# Fitting a helical minibinder to a STAS domain

A phenylalanine on one of the target's strands lies beside a helix rich in alanine, leucine and isoleucine, forming a largely nonpolar site with arginine at its rim. The target is a STAS domain-containing protein from Roseateles, and the binder is a three-helix miniprotein of 63 residues.

Target sequence: MPMLGADDIEQTSRITELDGLLVASLAPDLGPASLQAFSAAVMARLAATPRRAMVLDCAAVLVMDTHEFARLVELGEMCRMLGTQPYLAALSPGIAIHLALTLQQTPQLRFCRDLDHARSLVQQELA

Starting binder: MKTIKELLKELKEYASKRPGDIDVDEFLEGLKELKELAKENDQTNIYDWLAEVVDYLEDVKND

This is the structural model for those sequences.
Amino acid sequence: MPMLGADDIEQTSRITELDGLLVASLAPDLGPASLQAFSAAVMARLAATPRRAMVLDCAAVLVMDTHEFARLVELGEMCRMLGTQPYLAALSPGIAIHLALTLQQTPQLRFCRDLDHARSLVQQELA
Amino acid sequence: MKTIKELLKELKEYASKRPGDIDVDEFLEGLKELKELAKENDQTNIYDWLAEVVDYLEDVKND
């Protein structure tokens, strides 16, 4: 019987299903413990209910440095190992500009504006 | 004639000199130039990354 800790339970509440897509919403706190708990919750949900696509929703994130982004890239790679294509939604343009200038990793993430855009990309790219 | 590293340095300097008031269209033109340099130098992973960022920024700037 899998048991989630208190932090894992809170992160699991940020994971919902909308119109067949798994949507995981990042909290504004991107500290290492928070990101690790978030990633564990996402991976547990995907292992229990495999999907072809999922959305990492960044709407609540105002700042993100390159280390925090690298953690999301790692999560995306883990999702892809389970056969799930991750889409990164609602990343602020200022964060996207900053990340573009780092060029230290070339992730295989898809950017999208919102959930409707993610739904369109899934139909276009995974149909 | 510029290398990927040289153009990247110019873009970083451009962004650092205009805090809070970056002209997104000017920045996008620099990213597109960097993307084309990556293509010309067979840097496929860099090209794919820059293409994704350019497409995203063009999409969101129209709001």

All structures and binding changes here are computed, and none has been measured. Each mutant is compared with the parent sequence, meaning the best design up to that point. Mutations always refer to the binder.

## 1. Val60Ile

Val60, on the binder's third helix, rests against the target's Pro93. Does Val60Ile reduce predicted affinity?

No, it seems steady, and the parent sequence stays. Isoleucine meets the same proline, and its extra carbon finds no new partner.

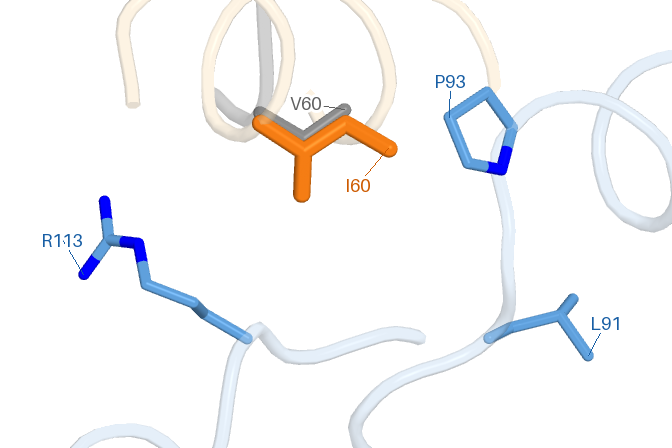
Val60Ile beside Leu91, Pro93 and Arg113, with the old side chain gray, the new one orange and target residues blue. Each close-up shows one of several predicted models, with close polar atoms joined by dashes; the description keeps to bonds found in a majority of the models.

## 2. Val24Leu

Val24, on the second helix, has no lasting contact with the target. Is complex formation favoured or disfavoured by Val24Leu in the model?

Favoured, and this mutant becomes the parent sequence. Leucine reaches the target's Ile97, while the binder's Ile46 picks up the target's Leu103. The longer side chain probably helps cover the nonpolar helix.

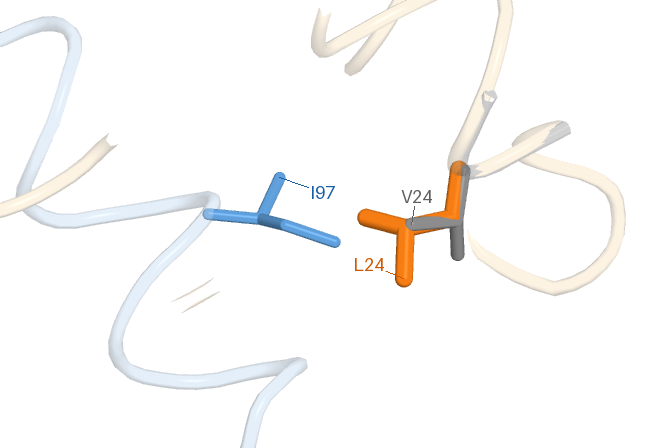
Val24Leu with the target's Ile97.

## 3. Glu52Val/Tyr56Leu

On the third helix, Glu52 forms a salt bridge with the target's Arg110 and a hydrogen bond to the Phe111 backbone. Tyr56 lies against the target's Leu91, Ala96, Phe111 and Cys112 and hydrogen-bonds to the Leu91 backbone. Tighter or looser predicted binding after Glu52Val/Tyr56Leu?

Much looser, with no reliable placement of the binder. Leucine lacks tyrosine's broad ring and hydroxyl, a plausible cause, but the two mutations cannot be separated here.

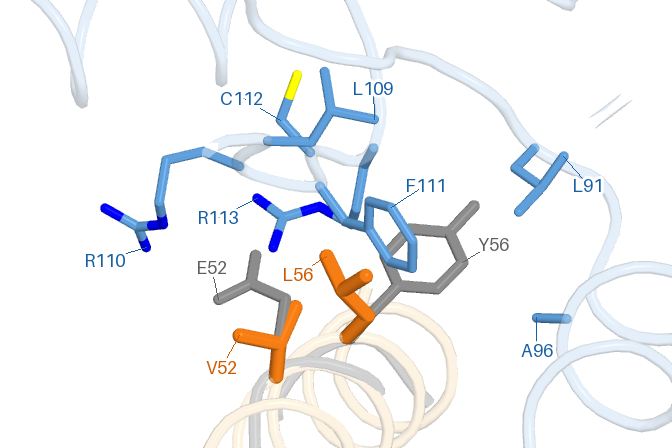
Glu52Val/Tyr56Leu laid onto the parent's pose, near the target's Leu91, Ala96 and Leu109 through Arg113.

## 4. Phe27Ile/Leu50Pro

Phe27, on the second helix, covers the target's Ile97 and Leu101, and Leu50, on the third, meets its Leu103. Is Phe27Ile/Leu50Pro a predicted gain or loss for binding?

Seemingly a large loss. Ile27 keeps only Ile97, Pro50 has no stable partner, and the binder's Ile46, Trp49 and Glu52 each lose a contact. Proline may distort the helix, though the smaller residue at 27 could also contribute.

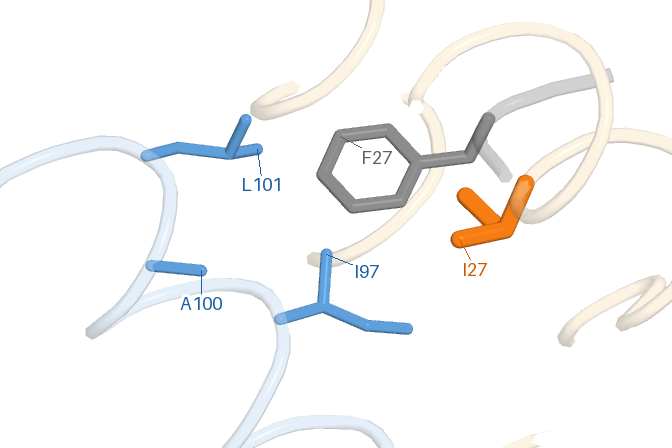
Phe27Ile beside the target's Ile97, Ala100 and Leu101.

## 5. Ala15Leu/Trp49Phe

Ala15, on the first helix, grazes the target's Leu101. Trp49, on the third, nestles among its Phe69, Leu99, Ala100, Leu103, Gln104, Thr106 and Phe111, hydrogen-bonding to the Ala100 backbone. Does Ala15Leu/Trp49Phe lower computed affinity?

No, it holds about level, and neither mutation is kept. Leu15 engages the target's Ile97 and Leu101. Phe49 retains most of tryptophan's neighbours but loses Phe111 and the hydrogen bond, and the binder's Val53 and Leu57 each drop a contact. Gains and losses may cancel.

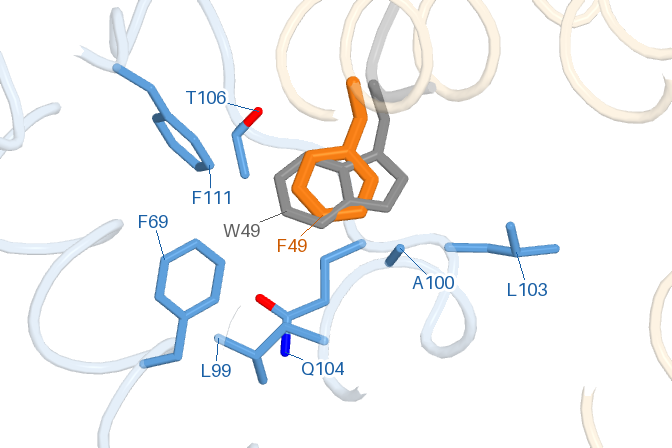
Trp49Phe among the target's Phe69, Leu99, Ala100, Leu103, Gln104, Thr106 and Phe111.

## 6. Phe27Tyr

The binder's Phe27 lies across the target's Ile97 and Leu101. Does the model favour or disfavour the complex with Phe27Tyr?

It strongly disfavours it, finding no dependable arrangement. The only addition is a hydroxyl, which presumably lacks room or a hydrogen-bond partner in these greasy surroundings.

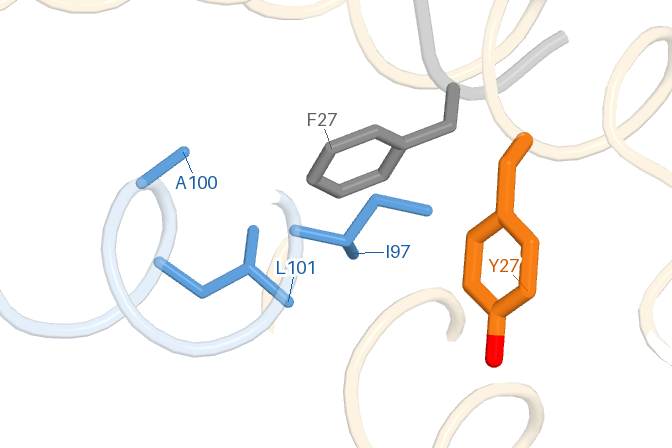
Phe27Tyr near the target's Ile97, Ala100 and Leu101.

## 7. Asp48Val

Asp48, on the third helix, just brushes the target's Pro107. Is binding expected to be tighter or looser after Asp48Val?

Neither, really, so the parent sequence stands. Valine makes no persistent contact, which suggests that this position lies outside the working interface.

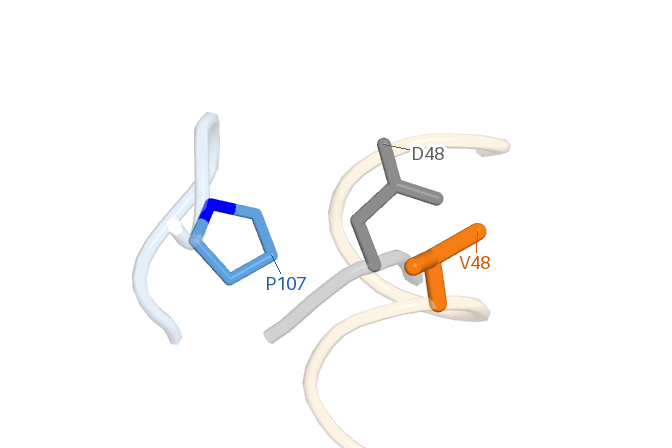
Asp48Val with the target's Pro107.

## 8. Leu31Gln/Val53Ala

Leu31, on the second helix, and Val53, on the third, both press against the target's Ala100. Would Leu31Gln/Val53Ala be a gain or a loss for modelled binding?

Apparently a heavy loss, leaving the binder's position uncertain. A small alanine relies on its partners to fill the space around it. Making one polar and shrinking the other probably spoils that fit, although either could be chiefly responsible.

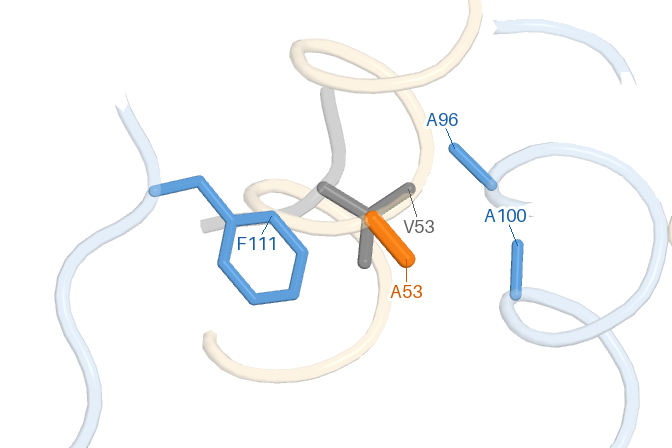
Val53Ala laid onto the parent's pose, beside the target's Ala96, Ala100 and Phe111.

## 9. Glu52Phe

The binder's Glu52 pairs with the target's Arg110 and hydrogen-bonds to its Phe111 backbone. Does Glu52Phe reduce predicted affinity?

Yes, it seems to fall sharply, and no trustworthy complex emerges. Glutamate's polar bonds are gone, but that need not be the cause: a large, rigid ring may simply not fit against the strand.

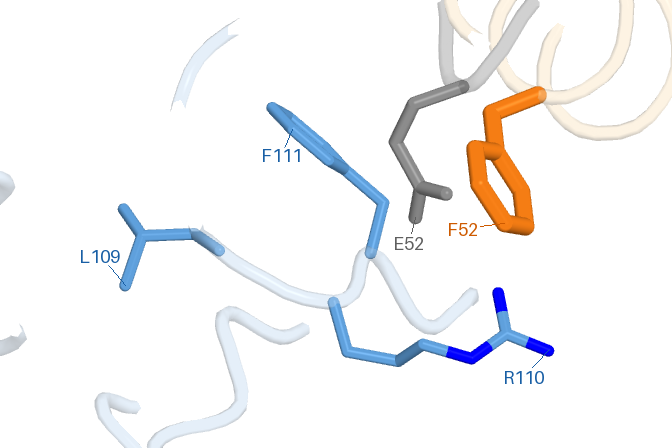
Glu52Phe alongside the target's Leu109, Arg110 and Phe111.

## 10. Asp48Tyr/Leu57Glu

Asp48 skims the target's Pro107, while Leu57, further along the third helix, sits against its Pro93, Ala96 and Ile97. Is the modelled complex favoured or disfavoured by Asp48Tyr/Leu57Glu?

Strongly disfavoured, with no settled binding mode. Burying a charge against nonpolar residues is costly, so Glu57 is the likelier culprit. Position 48 tolerated valine, though tyrosine there is untested alone.

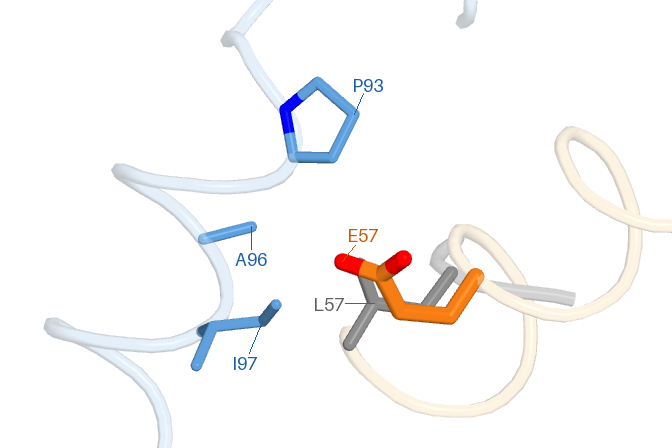
Leu57Glu laid onto the parent's pose, facing the target's Pro93, Ala96 and Ile97.

## 11. Leu8Phe/Leu11Phe

On the first helix, Leu8 touches the target's Leu101 and Leu103, and Leu11 touches Leu101. Tighter or looser computed binding after Leu8Phe/Leu11Phe?

Far looser, and the binder cannot be placed with confidence. Both positions remain hydrophobic, so shape is the probable trouble. One or both rings may crowd the interface or the binder's own core.

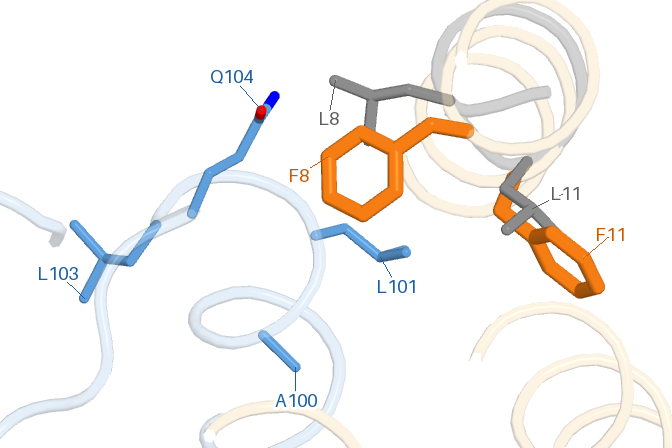
Leu8Phe/Leu11Phe near the target's Ala100, Leu101, Leu103 and Gln104.

## 12. Leu57Gln

The binder's Leu57 covers the target's Pro93, Ala96 and Ile97. Is Leu57Gln a gain or a loss for binding, as predicted?

Seemingly a severe loss, without a credible docked structure. Glutamine is neutral, so polarity without charge appears enough to upset this patch. That also fits the earlier result with glutamate.

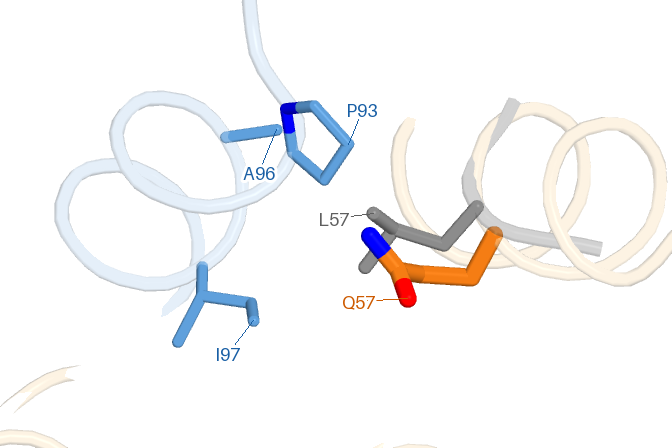
Leu57Gln laid onto the parent's pose, with the target's Pro93, Ala96 and Ile97.

## 13. Ile46Gly/Leu57Gln

Ile46, early in the third helix, meets the target's Leu103, and Leu57 meets its Pro93, Ala96 and Ile97. Does Ile46Gly/Leu57Gln lower expected affinity?

Yes, steeply, and the model settles on no clear orientation. Leu57Gln does this by itself, so the result says little about glycine at 46.

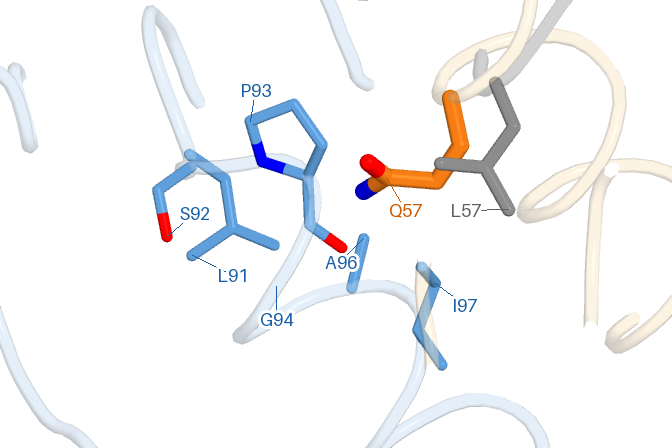
Leu57Gln in this double mutant, laid onto the parent's pose near the target's Leu91 through Gly94, Ala96 and Ile97.

## 14. Asp63Ala

Asp63, the binder's last residue, lies beyond the third helix and forms a salt bridge with the target's Arg113. Do the predictions favour or disfavour complex formation after Asp63Ala?

They favour it, and the mutation joins Val24Leu in the parent sequence. Alanine only lightly touches Arg113. An exposed salt bridge at a chain end may be worth little, but the contacts do not explain the improvement.

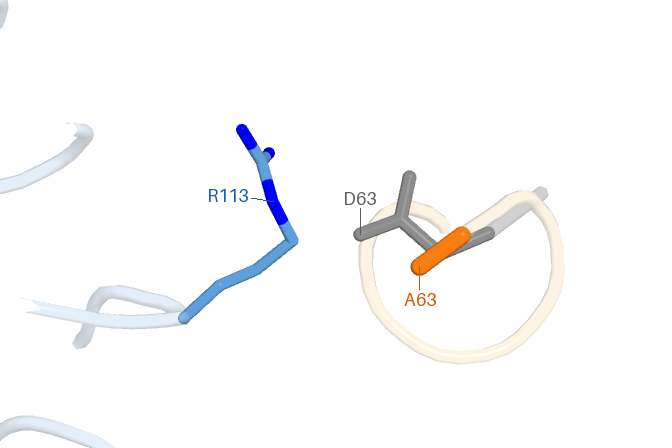
Asp63Ala with the target's Arg113.

## 15. Trp49Thr

The binder's Trp49 contacts the target's Phe69, Leu99, Ala100, Leu103, Gln104 and Phe111 and hydrogen-bonds to the Ala100 backbone. Tighter or looser modelled binding after Trp49Thr?

Looser. Threonine makes only a hydrogen bond to the Gln104 backbone. Elsewhere the binder's Val53 gains the target's Ala96, while Leu57 loses it and Leu11 loses Leu101. So small a side chain probably leaves the pocket unfilled.

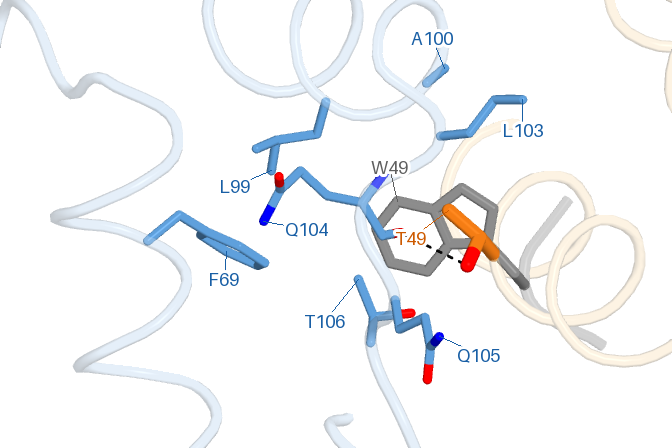
Trp49Thr among the target's Phe69, Leu99, Ala100 and Leu103 through Thr106.

## 16. Asn45Glu/Glu52Ile

On the third helix, Asn45 grazes the target's Gln104 and Gln105, while Glu52 bonds to its Arg110 and the Phe111 backbone. Is Asn45Glu/Glu52Ile a computed gain or loss for binding?

Seemingly a gain, and both mutations enter the parent sequence. Glu45 lightly brushes the target's Gln105 and Thr106, and Ile52 settles against Thr106 and Phe111. The binder's Trp49 adds a hydrogen bond to the Leu99 backbone, while Leu57 loses Ile97.

Compact nonpolar packing may replace the polar bonds at 52 where phenylalanine was too bulky. That would point to Tyr56Leu as the problem in the third mutant, but neither mutation here is tested alone.

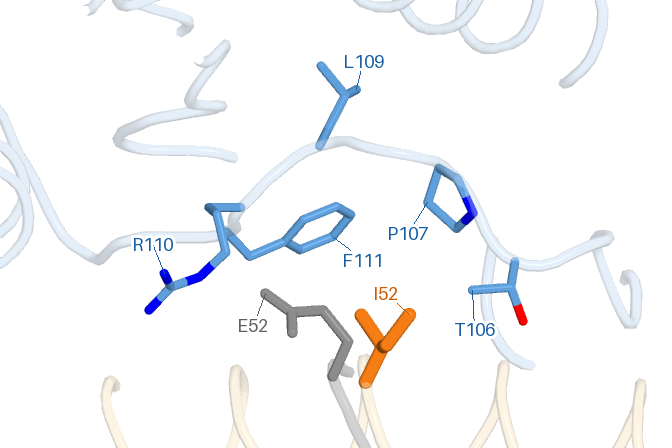
Glu52Ile beside the target's Thr106, Pro107, Leu109, Arg110 and Phe111.

## 17. Val60Lys

The binder's Val60 now makes only glancing contact with the target's Pro93 and Arg113. Does Val60Lys reduce predicted affinity?

Yes, drastically, and no convincing complex forms in the model. Since isoleucine was tolerated, charge is a likely cause: lysine would bring a positive group close to Arg113.

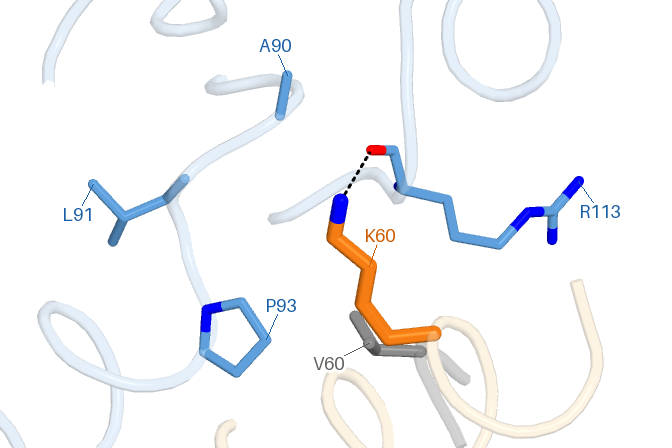
Val60Lys near the target's Ala90, Leu91, Pro93 and Arg113.

## 18. Trp49Thr

In the current parent sequence, Trp49 fills its pocket, also reaches the target's Pro107, and hydrogen-bonds to the backbones of Leu99 and Ala100. Is the computed complex favoured or disfavoured by Trp49Thr in this setting?

Strongly disfavoured. Threonine hydrogen-bonds to the target's Thr106 and Gln104 backbone. The binder's Glu45 bonds to Gln105, and Val53 and Leu57 pick up Ala96 and Ile97 respectively. These additions apparently cannot replace the buried ring, whose removal may cost more now that it makes another hydrogen bond.

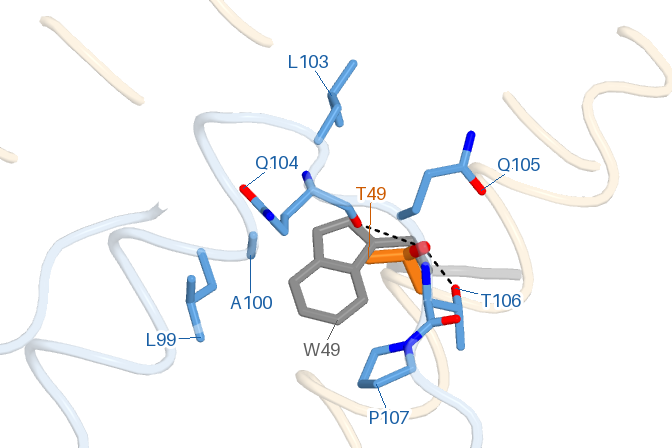
Trp49Thr in the later parent, among the target's Leu99, Ala100 and Leu103 through Pro107.

## What does this target want from a binder?

The best design is the sixteenth mutant, carrying Val24Leu/Asn45Glu/Glu52Ile/Asp63Ala. It is predicted to bind far better than the starting binder, with a confidently modelled interface.

Final binder: MKTIKELLKELKEYASKRPGDIDLDEFLEGLKELKELAKENDQTEIYDWLAIVVDYLEDVKNA

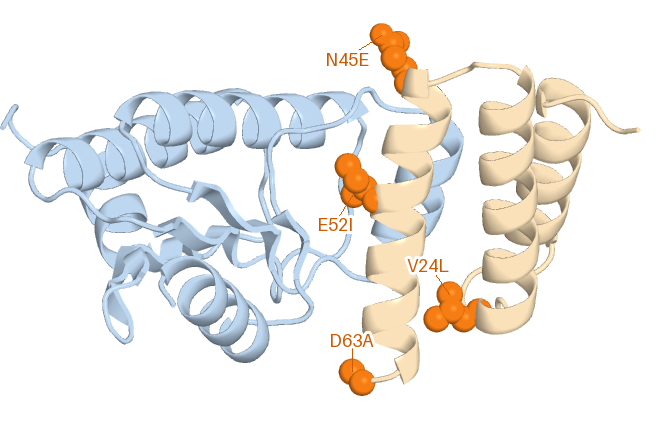
The final complex, with the target pale blue, the binder pale orange and side chains that differ from the start as orange spheres.

The predictions favour two aromatic anchors on the binder's third helix. Trp49 fills the pocket between the target's Phe69, Leu103 and Phe111 and bonds to its backbone. Phenylalanine there is tolerated alongside Ala15Leu, whereas threonine is not. Tyr56 spans the target's Leu91, Ala96, Phe111 and Cys112, though its importance is inferred from contacts and one double mutant.

Around these anchors, they favour closely fitted nonpolar side chains: Leu8 and Leu11 on the target's Leu101, Phe27 on Ile97 and Leu101, Leu31 and Val53 on Ala100, Ile52 on Phe111, and Leu57 on Pro93 and Ala96. Leucine is preferred to valine at 24, although in the final complex the binder's Ile22 touches Ile97 in its place. The salt bridges from binder positions 52 and 63 appear dispensable.

They weigh against a hydroxyl at 27, polar residues at 57, lysine at 60, and phenylalanine at 52 or at both 8 and 11. Proline within the third helix is probably best avoided too.